The target was a DUF3127 domain-containing protein from unclassified Bacteroidales.

Target sequence: MEIIGKIVVVLPVQTGANKSGKAWSKQVYVLEETDARYPQKVVFELFGEQRIKDADLHIDEVVKLYFSIDGSEYNGKWYSKNNGFRVEKQ

Starting nanobody, numbered sequentially along the chain: QVQLVESGGGLVQAGASLRLSCAASGSISEGGIAYMGWYRQAPGKQRELVAAINLNRGELNYADSVKGRFTISRDRAKNMVYLQMNSLKPEDTAVYYCNFLGLDGRHITLSWGQGTQVTVSS

Structure prediction before any mutation:
Amino acid sequence: MEIIGKIVVVLPVQTGANKSGKAWSKQVYVLEETDARYPQKVVFELFGEQRIKDADLHIDEVVKLYFSIDGSEYNGKWYSKNNGFRVEKQ
Amino acid sequence: QVQLVESGGGLVQAGASLRLSCAASGSISEGGIAYMGWYRQAPGKQRELVAAINLNRGELNYADSVKGRFTISRDRAKNMVYLQMNSLKPEDTAVYYCNFLGLDGRHITLSWGQGTQVTVSS
């Protein structure tokens, strides 16, 4: 899926380790649509230290975001997650 | 909606300390994750994250350039977030903005304060 918008929030990088002890990083952002009658905000994440560094996203940058939607369950509730896998600065 | 008012900015000498305050008011979503943080923007530069606190878990995060010098804290009872800035450098000169982000599975609440100027002279 694709969306064009402006980065309006950059949250801190989160780090951790998986079950095998391998380090991971993720970063959450908020994108606001730039080409819509009723602009929406999209919360998305980038996973992996290199992907985060390569994207180098800053507040006020306009980007084309390529993302997939993933569902996850926690304590009987389902949550949607938007996984960014490609970002193009406009 | 959440309204944010910053205070405590000013002109100080290098090496000095300054404490910024952010008062939050208004409707906060009851279900979800909430963040408050401080961002700064120097003239001609992009607005950058300085420090953030996850209001649910208390996790604190800092930009590398301020680690060991700045401390973010919260007074839950007063609905206040603070930024204690120690060992200030000329490079810390910027407008500092308070930010609130609420993520309630169905809604996003995003607020910025109007900013407070911090100027550090050599």
């Amino acid at each position: 899926m694709e969306i064009i918008g402006k980065i309006v929030v950059v949250l801190p990088v989160q780090t951790g380790a998986n079950k095998s002890g391998k380090a991971w990083s993720k970063q959450v952002y908020v994108l606001e649509e730039t080409d819509a009658r009723y602009p929406q905000k999209v919360v998305f994440e980038l996973f992996g230290e290199q992907r985060i560094k390569d994207a180098d996203l800053h507040i006020d940058e306009v980007v084309k975001l390529y993302f997939s939607i993933d569902g996850s369950e926690y304590n009987g509730k389902w949550y949607s997650k938007n996984n960014g896998f490609r970002v193009e600065k406009q | 909606q959440v309204q944010l008012v910053e205070s405590g900015g000013g002109l100080v000498q290098a090496g000095a300390s300054l404490r910024l305050s952010c008062a939050a008011s208004g409707s906060i979503s009851e279900g979800g994750i909430a963040y408050m943080g401080w961002y700064r923007q120097a003239p001609g530069k992009q607005r950058e994250l300085v420090a953030a606190i996850n209001l649910n878990r208390g996790e604190l995060n800092y930009a590398d350039s301020v680690k060991g010098r700045f401390t973010i804290s919260r007074d839950r009872a007063k609905n206040m977030v603070y930024l204690q800035m120690n060992s200030l450098k000329p490079e810390d000169t910027a407008v500092y903005y308070c930010n609130f982000l609420g993520l309630d599975g169905r809604h996003i609440t995003l607020s910025w304060g109007q900013g407070t100027q911090v100027t550090v002279s050599s």

None of these binders was made or assayed, so all structures and binding effects are predictions.

## Mutant 1

Substituting L to Y at position 103 and L to N at position 110, both in the binder's CDR3, was a predicted loss against the starting design, which served as the reference. L110 had rested on target V8 and V9, while L103 only grazed target V43. The mutant could not be placed reliably. Polar asparagine plausibly suited the valines poorly, but the two effects could not be separated.

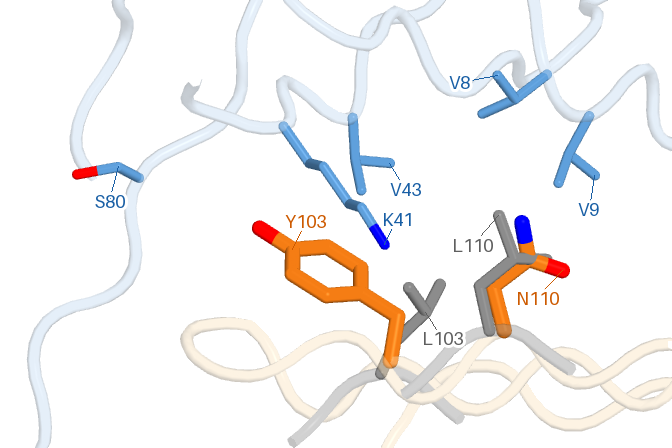
L to N at 110 and L to Y at 103 near target V8, V9 and V43, with old side chains gray, new ones orange and target residues blue. The close-ups each come from a single predicted structure, whose polar contacts are dashed; the text goes by what most predictions agree on, which may be fewer bonds.

## Mutant 2

L to D at position 110 made the binder less sticky in the prediction. No dependable pose remained. Aspartate is short and charged, so it probably could not replace leucine's hydrophobic cover over target V8 and V9.

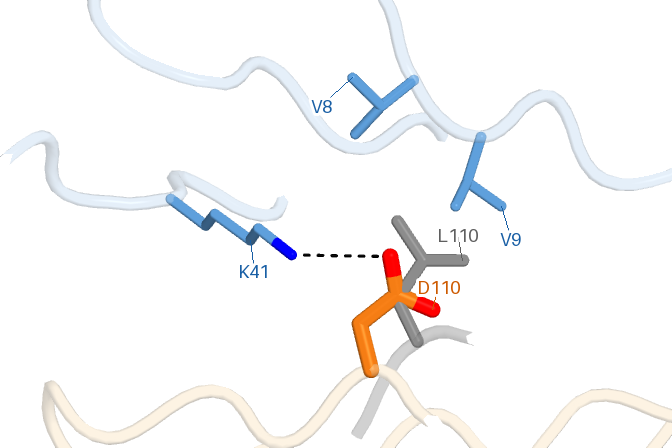
L to D at 110, with target V8, V9 and K41.

## Mutant 3

Y to V at position 35, I to L at 108 and L to E at 110 together read as a probable loss of predicted affinity. In the reference, Y35 of CDR1 lay against target L11, I108 of CDR3 against target K41 and V43, and L110 against the valine pair. With all three altered, the binding mode was uncertain and no single cause stood out.

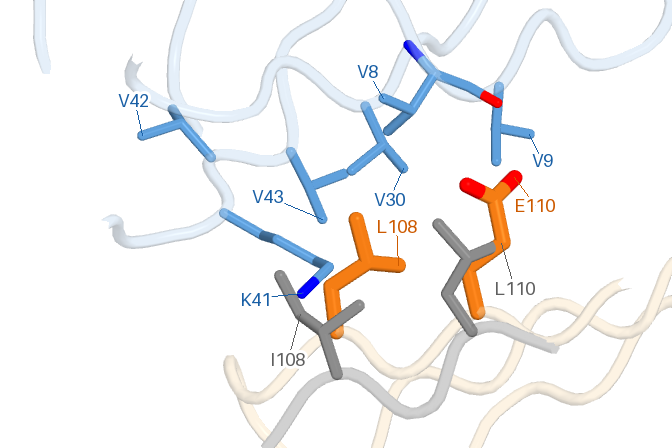
L to E at 110 and I to L at 108, overlaid on the earlier pose, with target V8, V9, K41 and V43.

## Mutant 4

L to I at position 101 seemed inconsequential for predicted binding. This CDR3 residue kept target L11 and traded target V30 for V9. Binder Y35 picked up target P12 as binder A52 lost it. The isomer apparently rearranged the hydrophobic packing without net benefit, and the reference stayed.

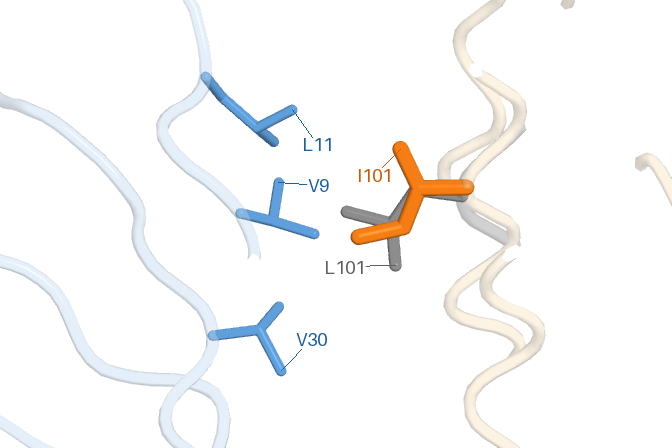
L to I at 101, with target V9, L11 and V30.

## Mutant 5

Given I to S at position 108 and L to V at 110, binding was expected to diminish. No credible complex emerged. Both side chains shrank and one became polar, which may have left target V43, V8 and V9 poorly covered.

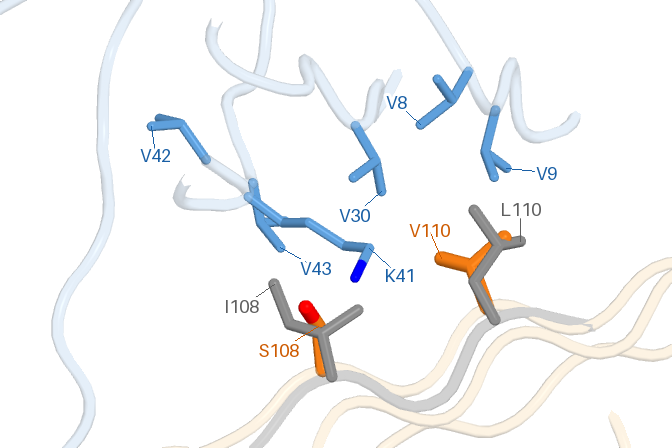
L to V at 110 and I to S at 108, with target V8, V9, K41 and V43.

## Mutant 6

The mutant with Y to Q at position 35, E to D at 59 and L to F at 110 showed poorer predicted binding. Its placement was unresolved. Glutamine removed the ring that had met target L11, phenylalanine put a rigid ring where leucine had fitted, and E59 of CDR2 had only brushed target Q14. The shares of blame were unknown.

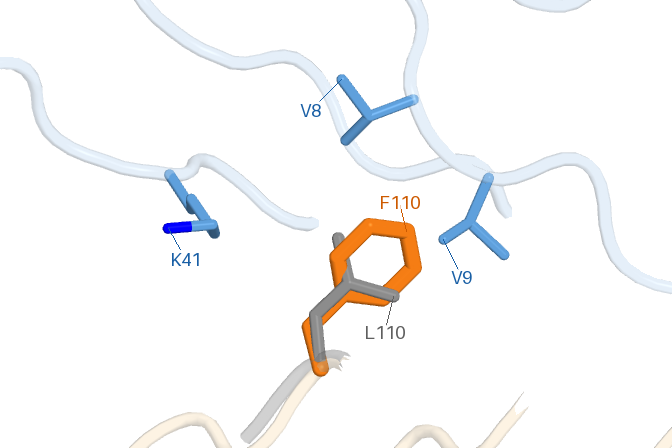
L to F at 110, overlaid on the earlier pose, with target V8, V9 and K41.

## Mutant 7

Y to V at position 35 with L to S at 110 counted as a loser for predicted binding. The binder found no settled position. Smaller side chains probably offered too little nonpolar surface to target L11, V8 and V9.

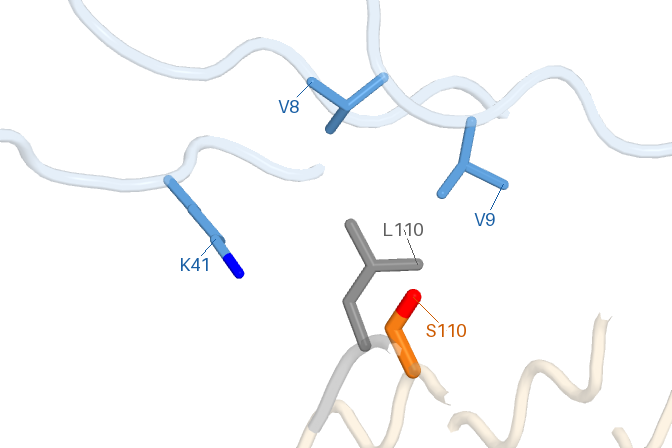
L to S at 110, with target V8, V9 and K41.

## Mutant 8

Y to F at position 35, A to E at 52 and L to E at 101 left the modelled binder less sticky. Its pose was unreliable. A52 of CDR2 had touched target P12, and L101 target L11 and V30. Two charges on this nonpolar surface were likelier culprits than the lost tyrosine hydroxyl, though nothing was isolated.

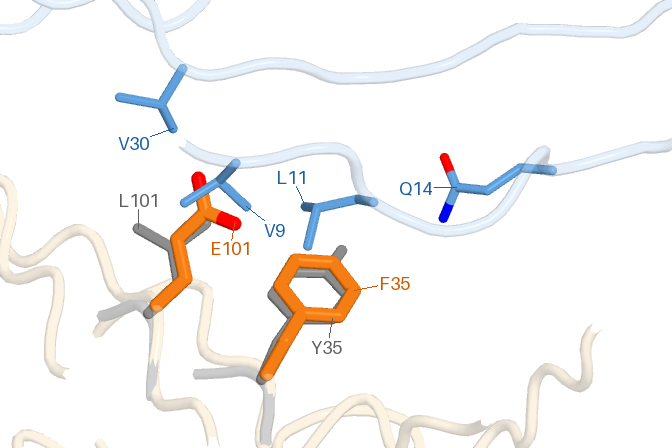
L to E at 101 and Y to F at 35, overlaid on the earlier pose, with target V9, L11, Q14 and V30.

## Mutant 9

The computed reading of I to Q at position 108 was a probable loss in affinity. Isoleucine had leaned on target K41 and V43, and glutamine gave no trustworthy complex. The site appeared to prefer hydrocarbon, which can suit the long stem of a lysine as well as a valine.

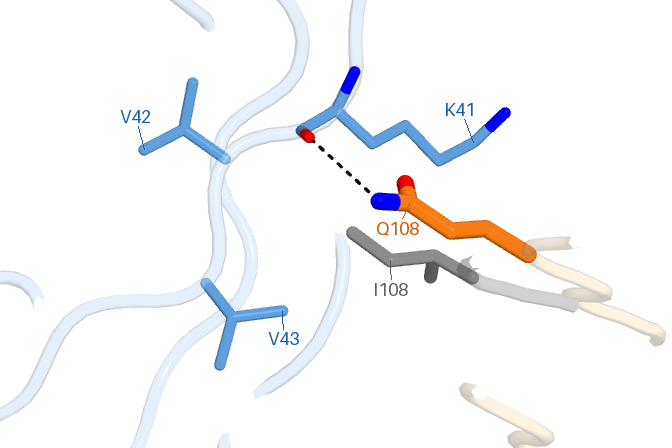
I to Q at 108, with target K41, V42 and V43.

## Mutant 10

Placed alone in the reference, L to E at position 110 seemed unfavorable to predicted binding. As with aspartate, the pose became uncertain. Any attraction to nearby target K41 apparently did not repay the loss of leucine against target V8 and V9.

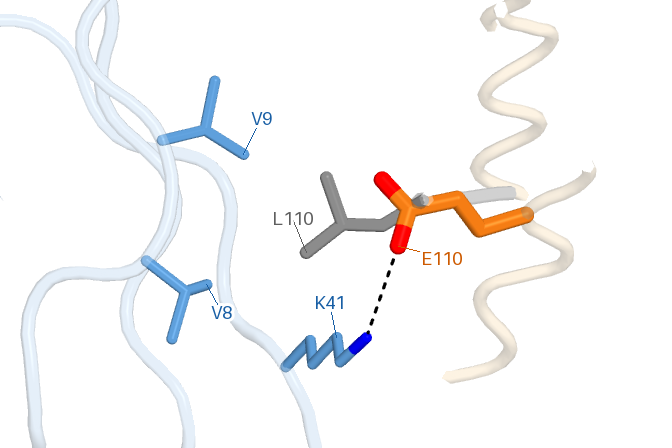
L to E at 110, with target V8, V9 and K41.

## Mutant 11

With Y to K at position 35, I to F at 108 and L to P at 110, the expectation was diminished binding. No clear docking arrangement survived. A charge by target L11, a bulky ring by target V43 or a proline constraining the CDR3 backbone could each have been responsible.

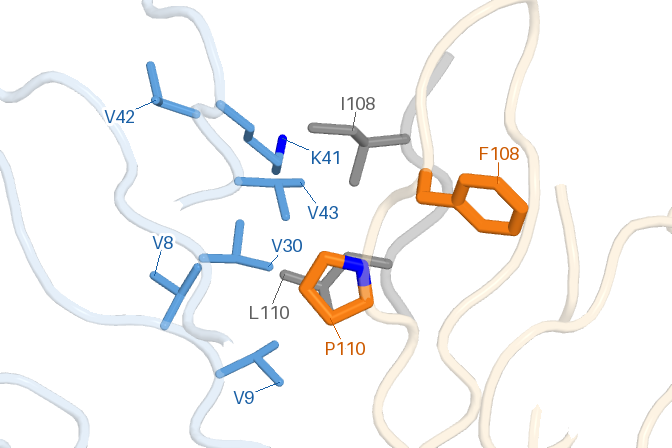
I to F at 108 and L to P at 110, overlaid on the earlier pose, with target V8, V9, K41 and V43.

## Mutant 12

The N to D mutant at position 99 showed poorer predicted binding. It could not be positioned with confidence, yet N99 of CDR3 had made no lasting target contact, so the contacts did not explain the result.

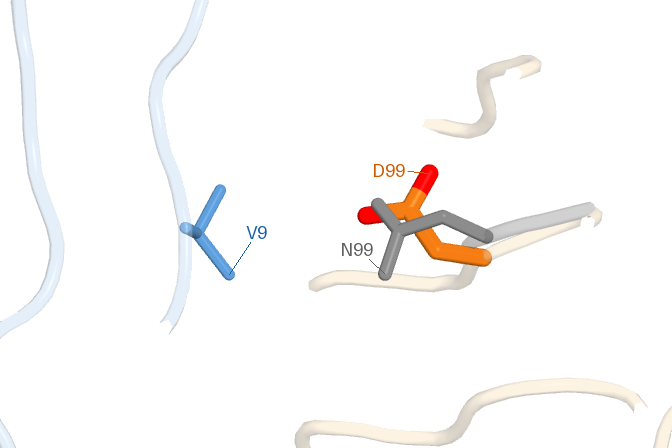
N to D at 99, with target V9.

## Mutant 13

L to V at position 101 was a winner for predicted binding and became the reference. Like isoleucine, valine kept target L11, exchanged target V30 for V9, and was accompanied by binder Y35 reaching target P12. This time binder A52 also held on to P12. Being one carbon smaller, valine may have fitted without disturbing its neighbors.

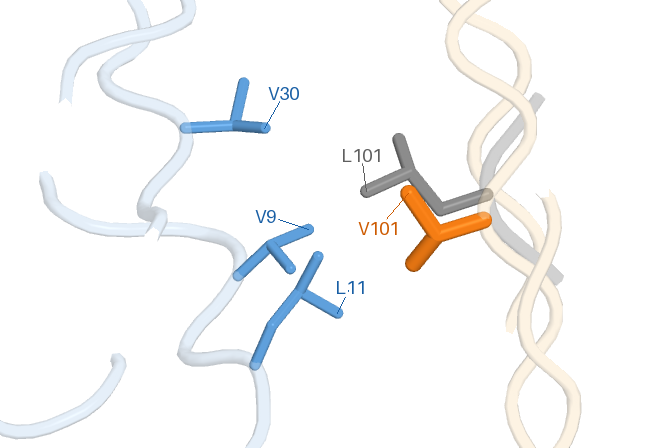
L to V at 101, with target V9, L11 and V30.

## Mutant 14

G to Y at position 32 with L to Y at 103 rendered the modelled binder far stickier. Both were carried into the new reference. G32 of CDR1 had lacked a stable contact, whereas Y32 lay against target Y79. Position 103 met target V43 both before and after. The added aromatic contact was an appealing explanation, but neither substitution was tried alone. Since Y103 was acceptable here, suspicion for mutant 1 fell more on N110.

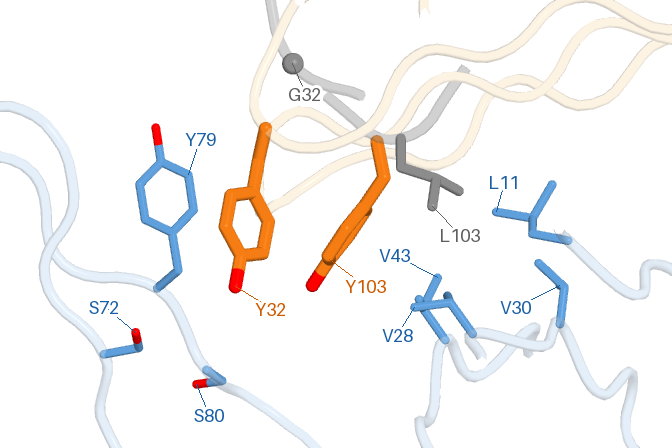
L to Y at 103 and G to Y at 32, with target L11, V28, V43 and Y79.

## Mutant 15

G to L at position 105 with L to M at 110 read as a large loss of predicted affinity. G105 of CDR3 had only skimmed target Y79, and L105 engaged both Y74 and Y79. M110 kept target V9 but not V8.

The binder also shifted. Its Y32 left target Y79 and hydrogen-bonded to target K26. Its Y35 lost target L11 and a hydrogen bond to target Q14, instead resting against Q14 along with binder I33. The new contacts seemingly came at the expense of better ones.

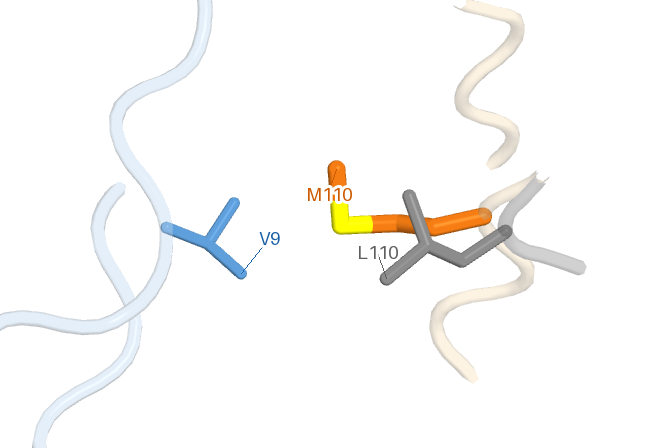
L to M at 110 with target V9, the old binder overlaid on the new pose.

## Mutant 16

I to V at position 33, N to T at 54 and L to F at 110 seemed strongly unfavorable to predicted binding. No convincing pose resulted. I33 of CDR1 had been in only marginal contact with target L11, V28 and V43, as had N54 of CDR2 with target Q14. That made the loss of the well-seated L110 the leading suspect, though an unproven one.

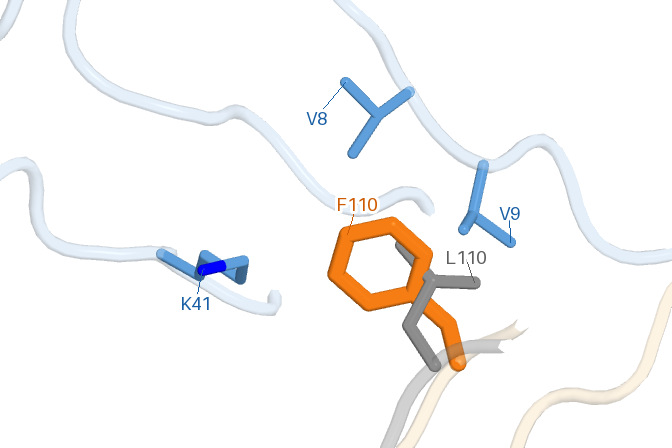
L to F at 110, with target V8, V9 and K41.

## Mutant 17

Given I to V at position 33 and Y to F at 103, binding was expected to be essentially unaltered. V33 kept the same faint contacts, and F103 still met target V43. The hydroxyl at 103 therefore looked dispensable, and V33 an unlikely cause of the previous loss. The reference was retained.

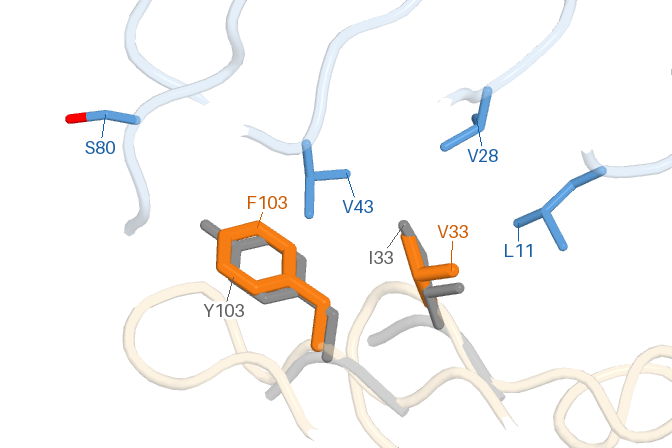
Y to F at 103 and I to V at 33, with target L11, V28 and V43.

## Mutant 18

The mutant with N to R at position 56, I to L at 108 and T to D at 109 showed better predicted binding and became the reference. N56 of CDR2 had made no persistent contact, but R56 reached target Y74, a pairing that suits arginine's flat, charged end. L108 preserved the contacts with target K41 and V43, and position 109 stayed uninvolved. Binder I33 settled onto target V28, while binder L110 lost target V8. The credit could not be divided among the three.

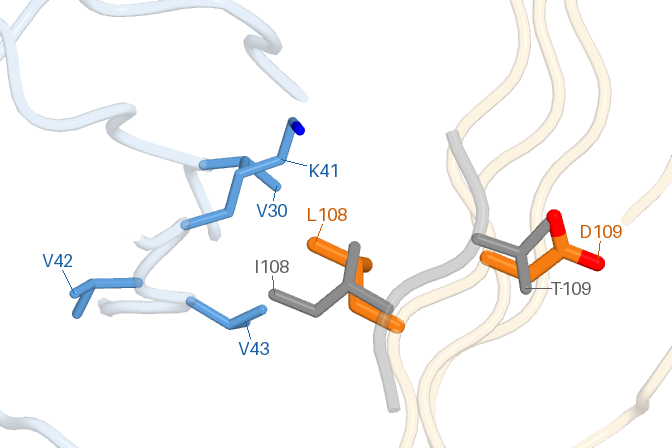
I to L at 108 and T to D at 109, with target V30, K41, V42 and V43.

## What the predictions favored

Mutant 18 was the best design overall, with a confidently modelled interface and far better predicted binding than the start. It carried Y32, R56, V101, Y103, L108 and D109.

Final sequence: QVQLVESGGGLVQAGASLRLSCAASGSISEGYIAYMGWYRQAPGKQRELVAAINLRRGELNYADSVKGRFTISRDRAKNMVYLQMNSLKPEDTAVYYCNFVGYDGRHLDLSWGQGTQVTVSS

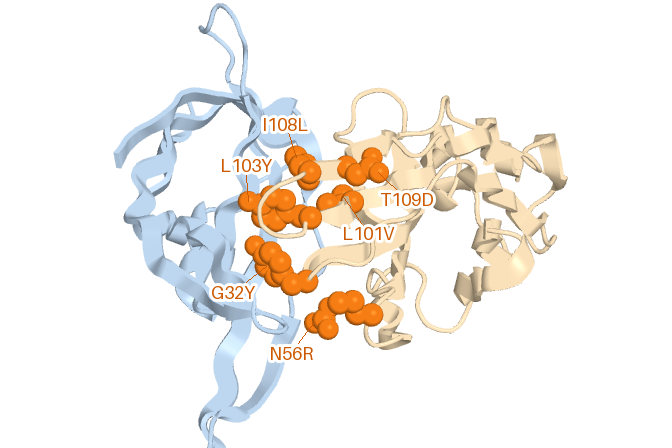
The final complex, with the target pale blue, the binder pale orange and side chains that differ from the start as orange spheres.

The predictions favored aliphatic CDR3 side chains over the target's hydrophobic strands. Valine did best at binder position 101, against target V9 and L11. Isoleucine or leucine served at 108, against target K41 and V43, with tyrosine or phenylalanine at 103 also meeting V43. Leucine at 110 ended against target V9 and K41, and every mutant that replaced it fared worse, although only the acidic replacements were tried alone.

Binder Y35 covered target L11 and P12 and hydrogen-bonded to Q14, and no combination that replaced it helped. Binder Y32 and R56 extended the interface to target Y79 and Y74, each arriving as part of a favorable combination.

Several contacts persisted without being probed. Binder Y39 hydrogen-bonded to the backbone of target V10, and binder Q46 to target H58. Binder Y39, R47 and W112 surrounded target I59, while binder L49 and N61 joined A52 on target P12.

The predictions argued against acidic residues at binder positions 99 and 110 and glutamine at 108, and more tentatively against charges at 52 and 101 or added bulk at 105. They favored keeping the nonpolar center closely fitted while adding contacts with the target's tyrosines that left the pose intact.